User: What chemical problem does this site on the Colletotrichum methyltransferase tpcH pose for a minibinder?

Reply: Its helices and loops mix greasy side chains with charged and polar groups, so a binder has to bury the former without stranding the latter. Nothing here is measured: all structures and binding effects are model predictions.

User: Here is the target: MFRILKPGGRLATSTWAFEGWVPGTFEALTNLSLPNQKPVAWPQESCQLTRIWSPGMWDSDYFTAAMYKNVGFKDVRPDVVSDPVLFHSPEQFCAVYQGLQFSVVEKYWSKEEKEKLTPRLAETFTKYLRKKHNGDPFGFERSFVVCSGTKPLK

And the starting binder: ETFKDFNGKEYSKDDIKDFLKIDADDFDGFQLLALVEFDDGSKVAVFQKDPNEMVMAELKPGSNDAIVKYYKAPPTL

A model of the two together, with the target as the first chain:
């Protein structure tokens, strides 16, 4: 990105800082297993999800700003922007996050776990969330690292 | 023995220790991706072992103890 900017051009990026549903729903997965086996691999902390395909600590404003400065950007302005998410039902939650849930499955689960346990994933989350929230709407914290910087003049 | 930044500048382990108050012996062979000081006096170094493994050291102003964070992608679960 730096090389394709004009001198004086400004870059802005946004990356996941925190996905609160990860720690907030981890308990739902602690007993999901094949018979006589350990529970399935599942992220407990937000960064264990957000770093699956992203080498580096882009969930950190300090890391992001340091990388901007290292490449040569000036007037580097990192920030963490809160954008919480609200759900009216556990089914809505699963529909929104299904892709991320399946990405964990594809990366970490054995062939047998994928075949036998993936069909139970939605009910595992929905039963947990309905019990935890007594059928009421619920939400999770969510935030993004937003960083910007200016390419120096020649 | 030394760490080379993106611009080719070399830093000894003593340079790293003077800057961040950390012992860089555990990072032998790592690439130094960043060595920066922020306006609030915070100091950060980023070391990369390979495309999927990095270390970030952070020293807050007034602290004698840097926080070292180890990152690997994909995360181990």
């Amino acid at each position: 990105m730096f090389r394709i900017l004009k001198p004086g051009g400004r870059l802005a990026t946004s990356t996941w800082a925190f996905e609160g549903w990860v720690p907030g729903t981890f308990e739902a997965l602690t007993n999901l297993s094949l018979p006589n086996q350990k529970p399935v691999a599942w992220p407990q902390e937000s960064c264990q999800l957000t770093r699956i395909w992203s080498p580096g600590m882009w969930d950190s404003d300090y890391f992001t700003a340091a990388m901007y400065k290292n490449v040569g950007f000036k007037d580097v302005r990192p920030d963490v922007v809160s954008d919480p998410v609200l759900f009216h039902s556990p089914e809505q939650f699963c529909a929104v996050y299904q892709g991320l849930q399946f990405s964990v499955v594809e990366k970490y689960w054995s062939k047998e776990e994928k075949e036998k346990l993936t069909p139970r994933l939605a009910e595992t989350f929905t039963k947990y969330l309905r019990k935890k929230h007594n059928g009421d709407p619920f939400g999770f914290e969510r935030s993004f690292v937003v960083c910007s910087g200016t390419k120096p003049l020649k | 023995e030394t760490f080379k930044d993106f611009n080719g500048k070399e830093y000894s382990k003593d340079d790293i220790k003077d800057f961040l108050k950390i012992d860089a012996d555990d990072f032998d062979g790592f690439q130094l991706l960043a060595l920066v000081e922020f306006d609030d006096g915070s100091k950060v170094a980023v070391f990369q072992k390979d495309p999927n493994e990095m270390v970030m050291a952070e020293l807050k102003p007034g602290s004698n103890d840097a926080i070292v964070k180890y990152y690997k992608a994909p995360p181990t679960l």

Is binding impaired by Y to N at position 71 of the binder?

Reply: Not at all; it's predicted to be enhanced. The starting binder has no reliable placement, whereas N71, on a strand, hydrogen-bonds to target R51 and the backbone of P55 and rests against M57. A small amide probably fits where a bulky ring cannot. This becomes the working design.

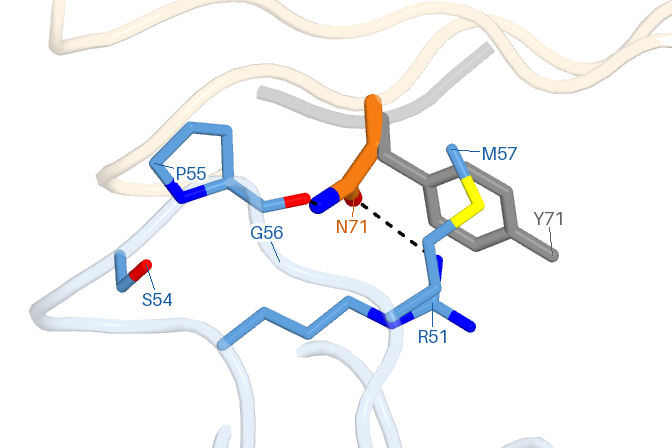
Y to N at position 71 near target R51, P55 and M57, with the old side chain gray, the new orange and target residues blue. These views use one predicted model apiece and draw its polar contacts as dashes; the description keeps to bonds found in a majority of the models.

User: Would a mutant with L to A at position 33, L to R at 35 and V to E at 55 be a stronger or weaker candidate?

Reply: Much weaker, the model suggests, and it no longer docks convincingly. Binder L33 lay against target M67, and the backbones of L33 and L35 bonded to target N70. Shrinking one strand residue and charging two others may disturb that pairing or the fold itself.

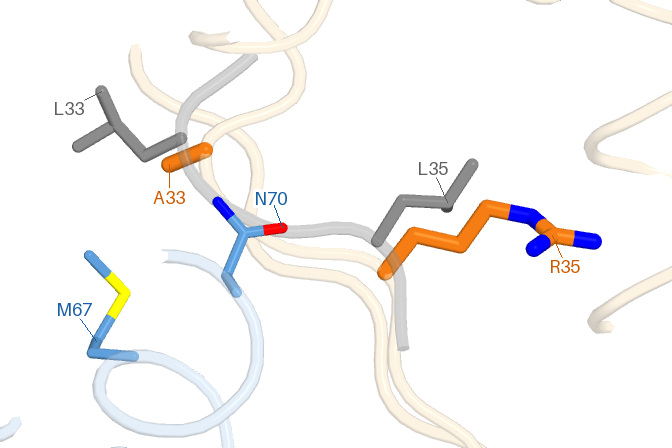
L to A at position 33 and L to R at 35, beside target M67 and N70.

User: Does N to D at position 52 cost us anything?

Reply: Yes, much of the predicted binding is lost, along with any definite placement. This binder loop residue only grazed target P55, so its contacts don't explain the damage.

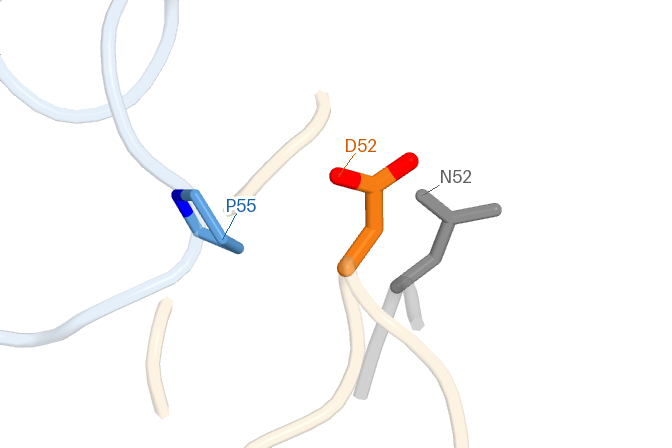
N to D at position 52, near target P55.

User: How would F to M at position 38, M to L at 56 and E to R at 58 change the interaction?

Reply: They should strengthen it. Binder M38 covers target Y62, A65, A66 and K69 as the phenylalanine did, and L56 keeps target M57 and F63 but releases Y62. Long-reaching R58 leans on and hydrogen-bonds to Y62, which glutamate hardly reached. Binder D39 also gains a salt bridge to target K69. The credit can't be divided, and all three replacements carry forward.

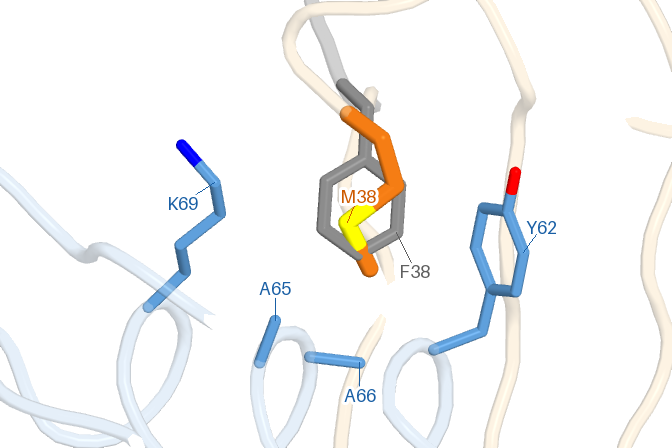
F to M at position 38, among target Y62, A65, A66 and K69.

User: Is binding impaired by D to L at position 5 with P to F at 75?

Reply: Yes, severely, in the prediction. Either residue at 5 just brushes target N70. Binder P75 nestled against target Q48 and I52 with a backbone bond to Y108, but F75 keeps only Q48. Proline's rigid ring may be what shapes this loop.

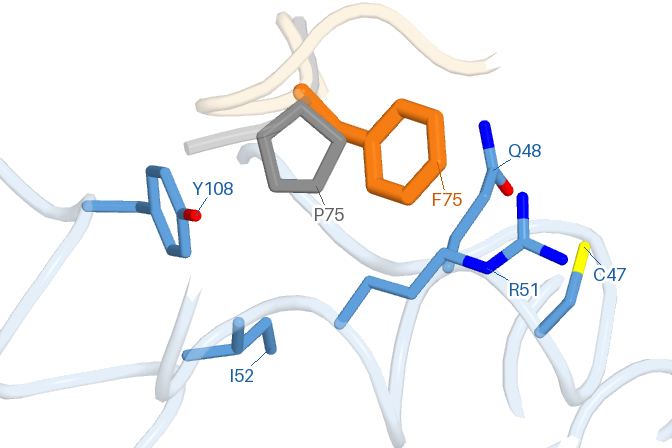
P to F at position 75, near target Q48, I52 and Y108.

User: Would M to F at position 38, R to F at 58 and N to K at 71 make a stronger or weaker candidate?

Reply: Far weaker, it seems, as the model finds no settled complex. Phenylalanine at 38 docked earlier, so suspicion falls on the others. F58 cannot hydrogen-bond to target Y62, and K71 would put a positive charge beside target R51.

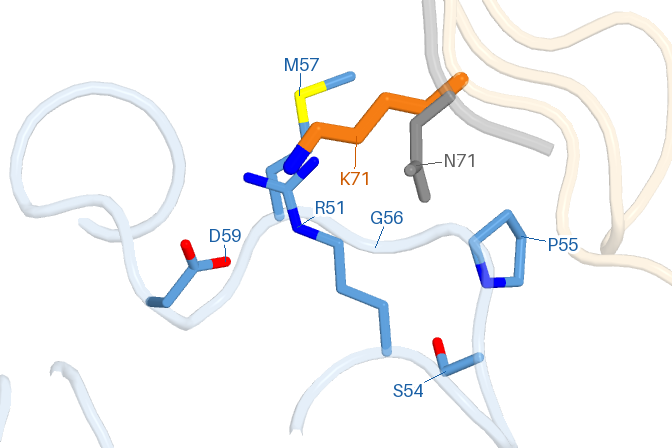
N to K at position 71, overlaid on the earlier complex near target R51, P55 and M57.

User: Do L to K at position 56, N to Q at 71 and L to D at 77 cost us binding?

Reply: Yes, the predicted loss is large, and the docking becomes uncertain. Binder L56 sat against target M57 and F63, and L77 against target A41, W42, P43, Q48 and Y108. Charges probably suit neither patch, while Q71 may be too long for asparagine's bonds.

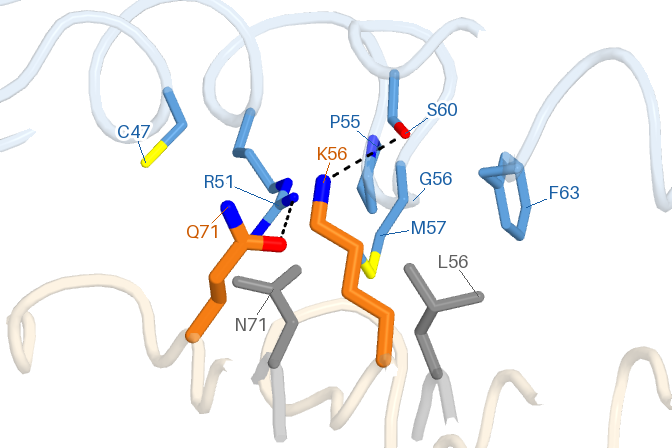
N to Q at position 71 and L to K at 56, near target R51, P55, M57 and F63.

User: How would F to S at position 6 and A to H at 73 change things?

Reply: They're expected to strengthen the interaction. Binder S6 hydrogen-bonds to target N70, which phenylalanine only skimmed. A73 touched target S54 and P55; H73 extends over I52 and W53 too and bonds to the backbone of R51 and S54. A ring with polar nitrogens plausibly suits that exposed backbone, though either replacement could drive the gain. Binder D39 loses its salt bridge, and this mutant becomes the working design.

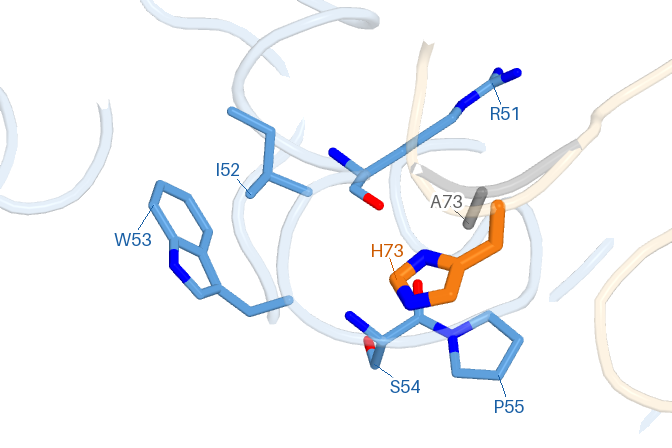
A to H at position 73, beside target R51, I52, W53, S54 and P55.

User: Is binding impaired by V to A at position 36 with L to H at 77?

Reply: Yes, it's predicted to be impaired. Binder A36 retains target A66 and K69, but H77 leaves leucine's patch around target W42 and Y108 for target K38. Binder N71 and H73 also lose their bonds to target R51, suggesting that the tail helps seat its neighbors.

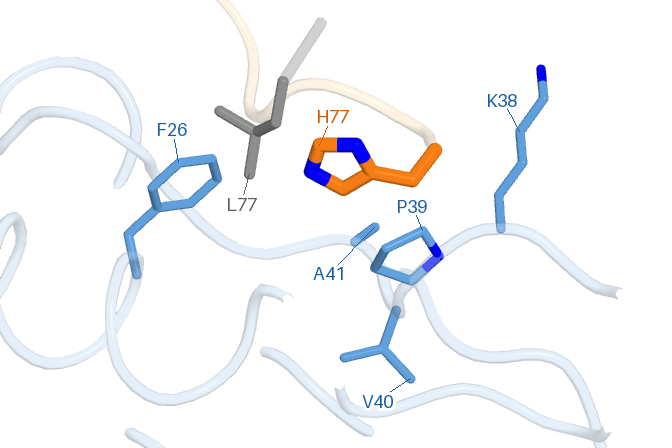
L to H at position 77 near target K38 and A41, with the old binder overlaid on the new pose.

User: Would L to I at position 33 give a stronger or weaker candidate?

Reply: Neither; it seems equivalent in the model. The similarly greasy isoleucine keeps the contact with target M67 and the backbone bond to N70. The working design retains leucine.

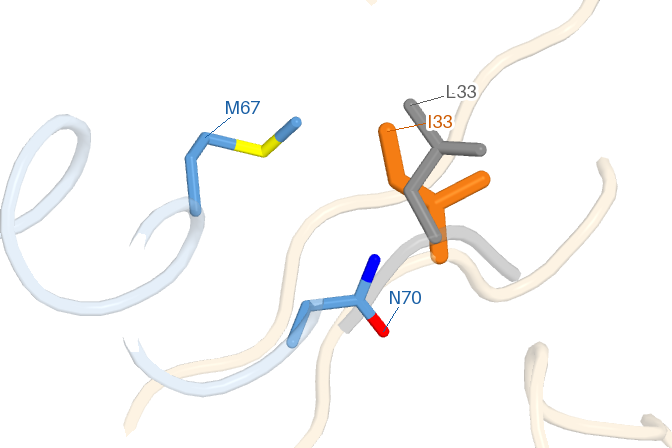
L to I at position 33, beside target M67 and N70.

User: Do V to I at position 36, V to I at 55 and K to T at 69 cost anything?

Reply: No cost; predicted binding holds. Binder I36 still meets target A66 and K69, I55 remains peripheral, and T69 settles closer to target M57. Binder M38 loses target A66, and binder D40 its bond to target Y62, perhaps offsetting any benefit. None is kept.

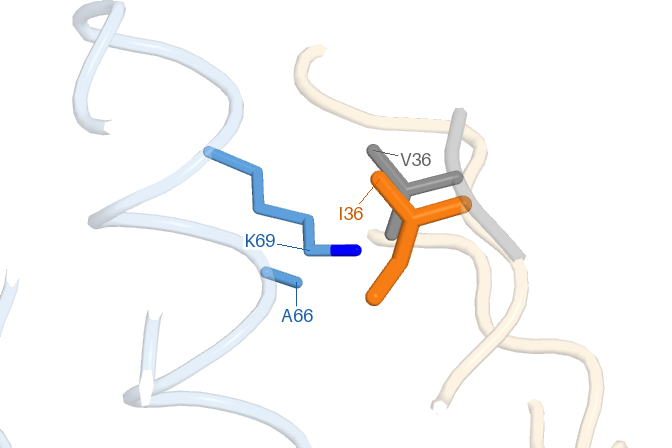
V to I at position 36, beside target A66 and K69.

User: How would M to L at position 38 and L to Q at 77 change the interaction?

Reply: They would likely weaken it. The shorter L38 holds target Y62 and A65 but misses A66 and K69. Q77 drifts toward target K38 through A41, leaving W42 and Y108 as histidine did, which suggests a preference for a nonpolar side chain here.

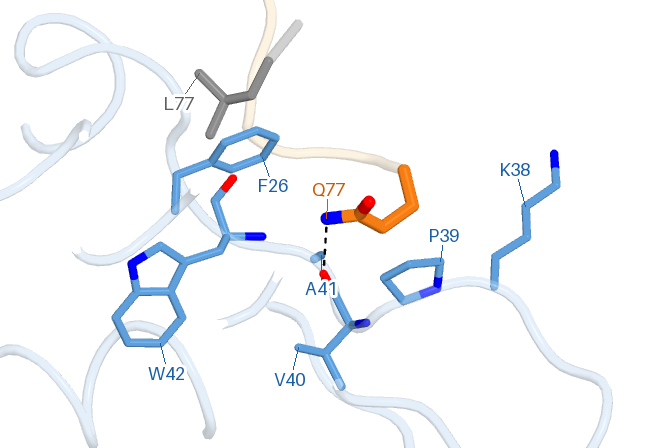
L to Q at position 77 near target K38 through W42, with the old binder overlaid on the new pose.

User: Is binding impaired by V to I at position 36 alone?

Reply: No, it's predicted to be preserved. Isoleucine meets the same target A66 and K69, while binder M38 again loses A66, so the extra carbon may just displace a neighbor. Valine stays.

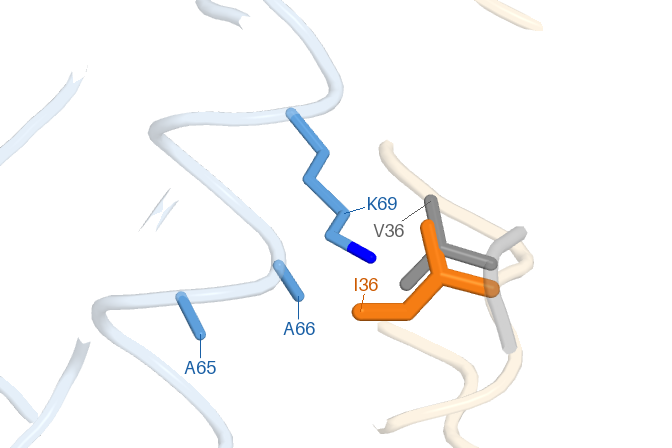
V to I at position 36, near target A65, A66 and K69.

User: Would D to Q at position 39, L to Q at 56 and R to L at 58 be stronger or weaker?

Reply: Much weaker, by prediction. Binder Q39 loses an already faint contact. Q56 bonds to target S60 and the backbone of F63 but stops packing against F63, and L58 touches target Y62 without a hydrogen bond. Polar and greasy groups seem to have traded places unfavorably.

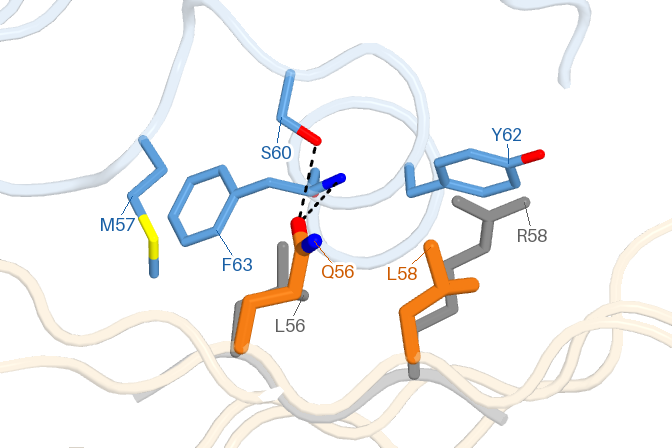
L to Q at position 56 and R to L at 58, near target M57, S60, Y62 and F63.

User: Does H to P at position 73 cost us binding?

Reply: Yes, a great deal in the model. Histidine's contacts along target R51 through P55 give way to a backbone bond with Q48, and binder N71 releases target R51. Proline lacks histidine's polar ring and may also redirect the loop.

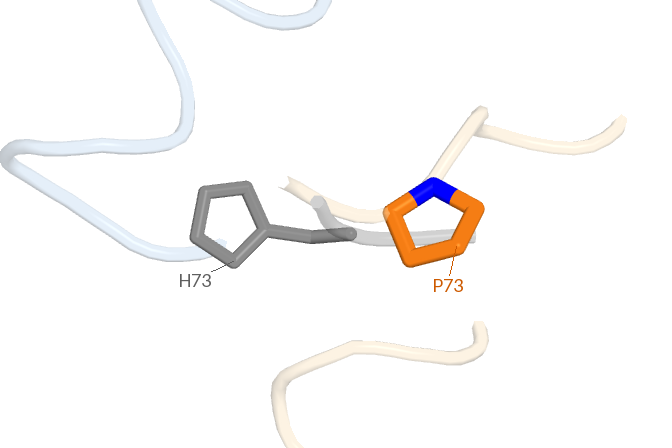
H to P at position 73, with the old binder overlaid on the new pose and no target residue near enough to draw.

User: How would M to Q at position 54 and V to H at 55 change the interaction?

Reply: They're predicted to weaken it sharply. Binder M54 lay against target G56 and F63, whereas Q54 merely grazes G56 and M57. H55 loses valine's slight touch on target M57. Uncovering the F63 ring is a plausible cause, though neither replacement is isolated.

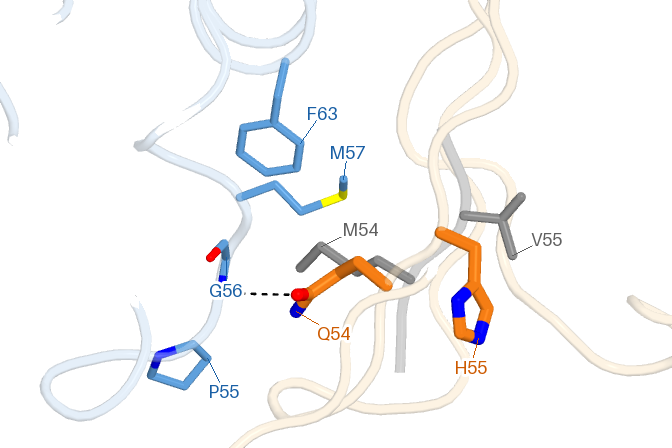
M to Q at position 54 and V to H at 55, near target G56, M57 and F63.

User: Which design comes out best?

Reply: The working design carrying S6, M38, L56, R58, N71 and H73. It has a confidently modelled interface and far better predicted binding than the start.

Its sequence is: ETFKDSNGKEYSKDDIKDFLKIDADDFDGFQLLALVEMDDGSKVAVFQKDPNEMVLARLKPGSNDAIVKYNKHPPTL

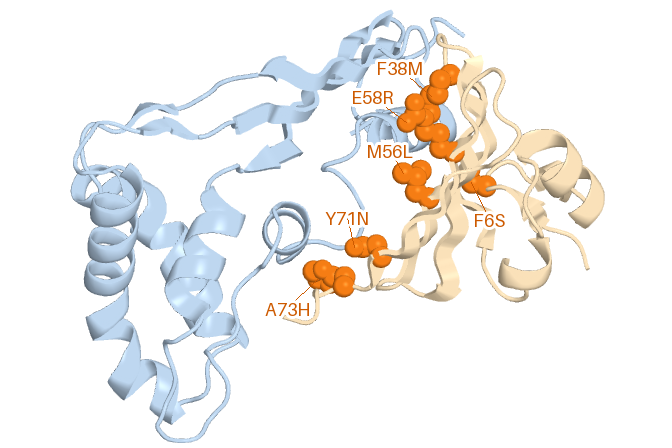
The final complex, with the target pale blue, the binder pale orange and side chains that differ from the start as orange spheres.

User: So what does this target want from a binder?

Reply: The predictions favor nonpolar strand residues against its helical face: leucine or isoleucine at binder position 33 for target M67, valine or isoleucine at 36 and methionine at 38 for A66 and K69, and M54 and L56 for F63. They favor hydrogen-bonding side chains nearby, with binder S6 at target N70, R58 at Y62, and N71 and H73 along R51 through P55. In the binder's tail, they favor P75 and a greasy L77 against target Q48 and Y108.

They disfavor aspartate at binder position 52 and proline at 73. With less certainty, because these replacements came in groups, they also argue against polar residues at 54, 56 and 77, purely greasy ones at 58, longer ones at 71 and a bulky aromatic at 75.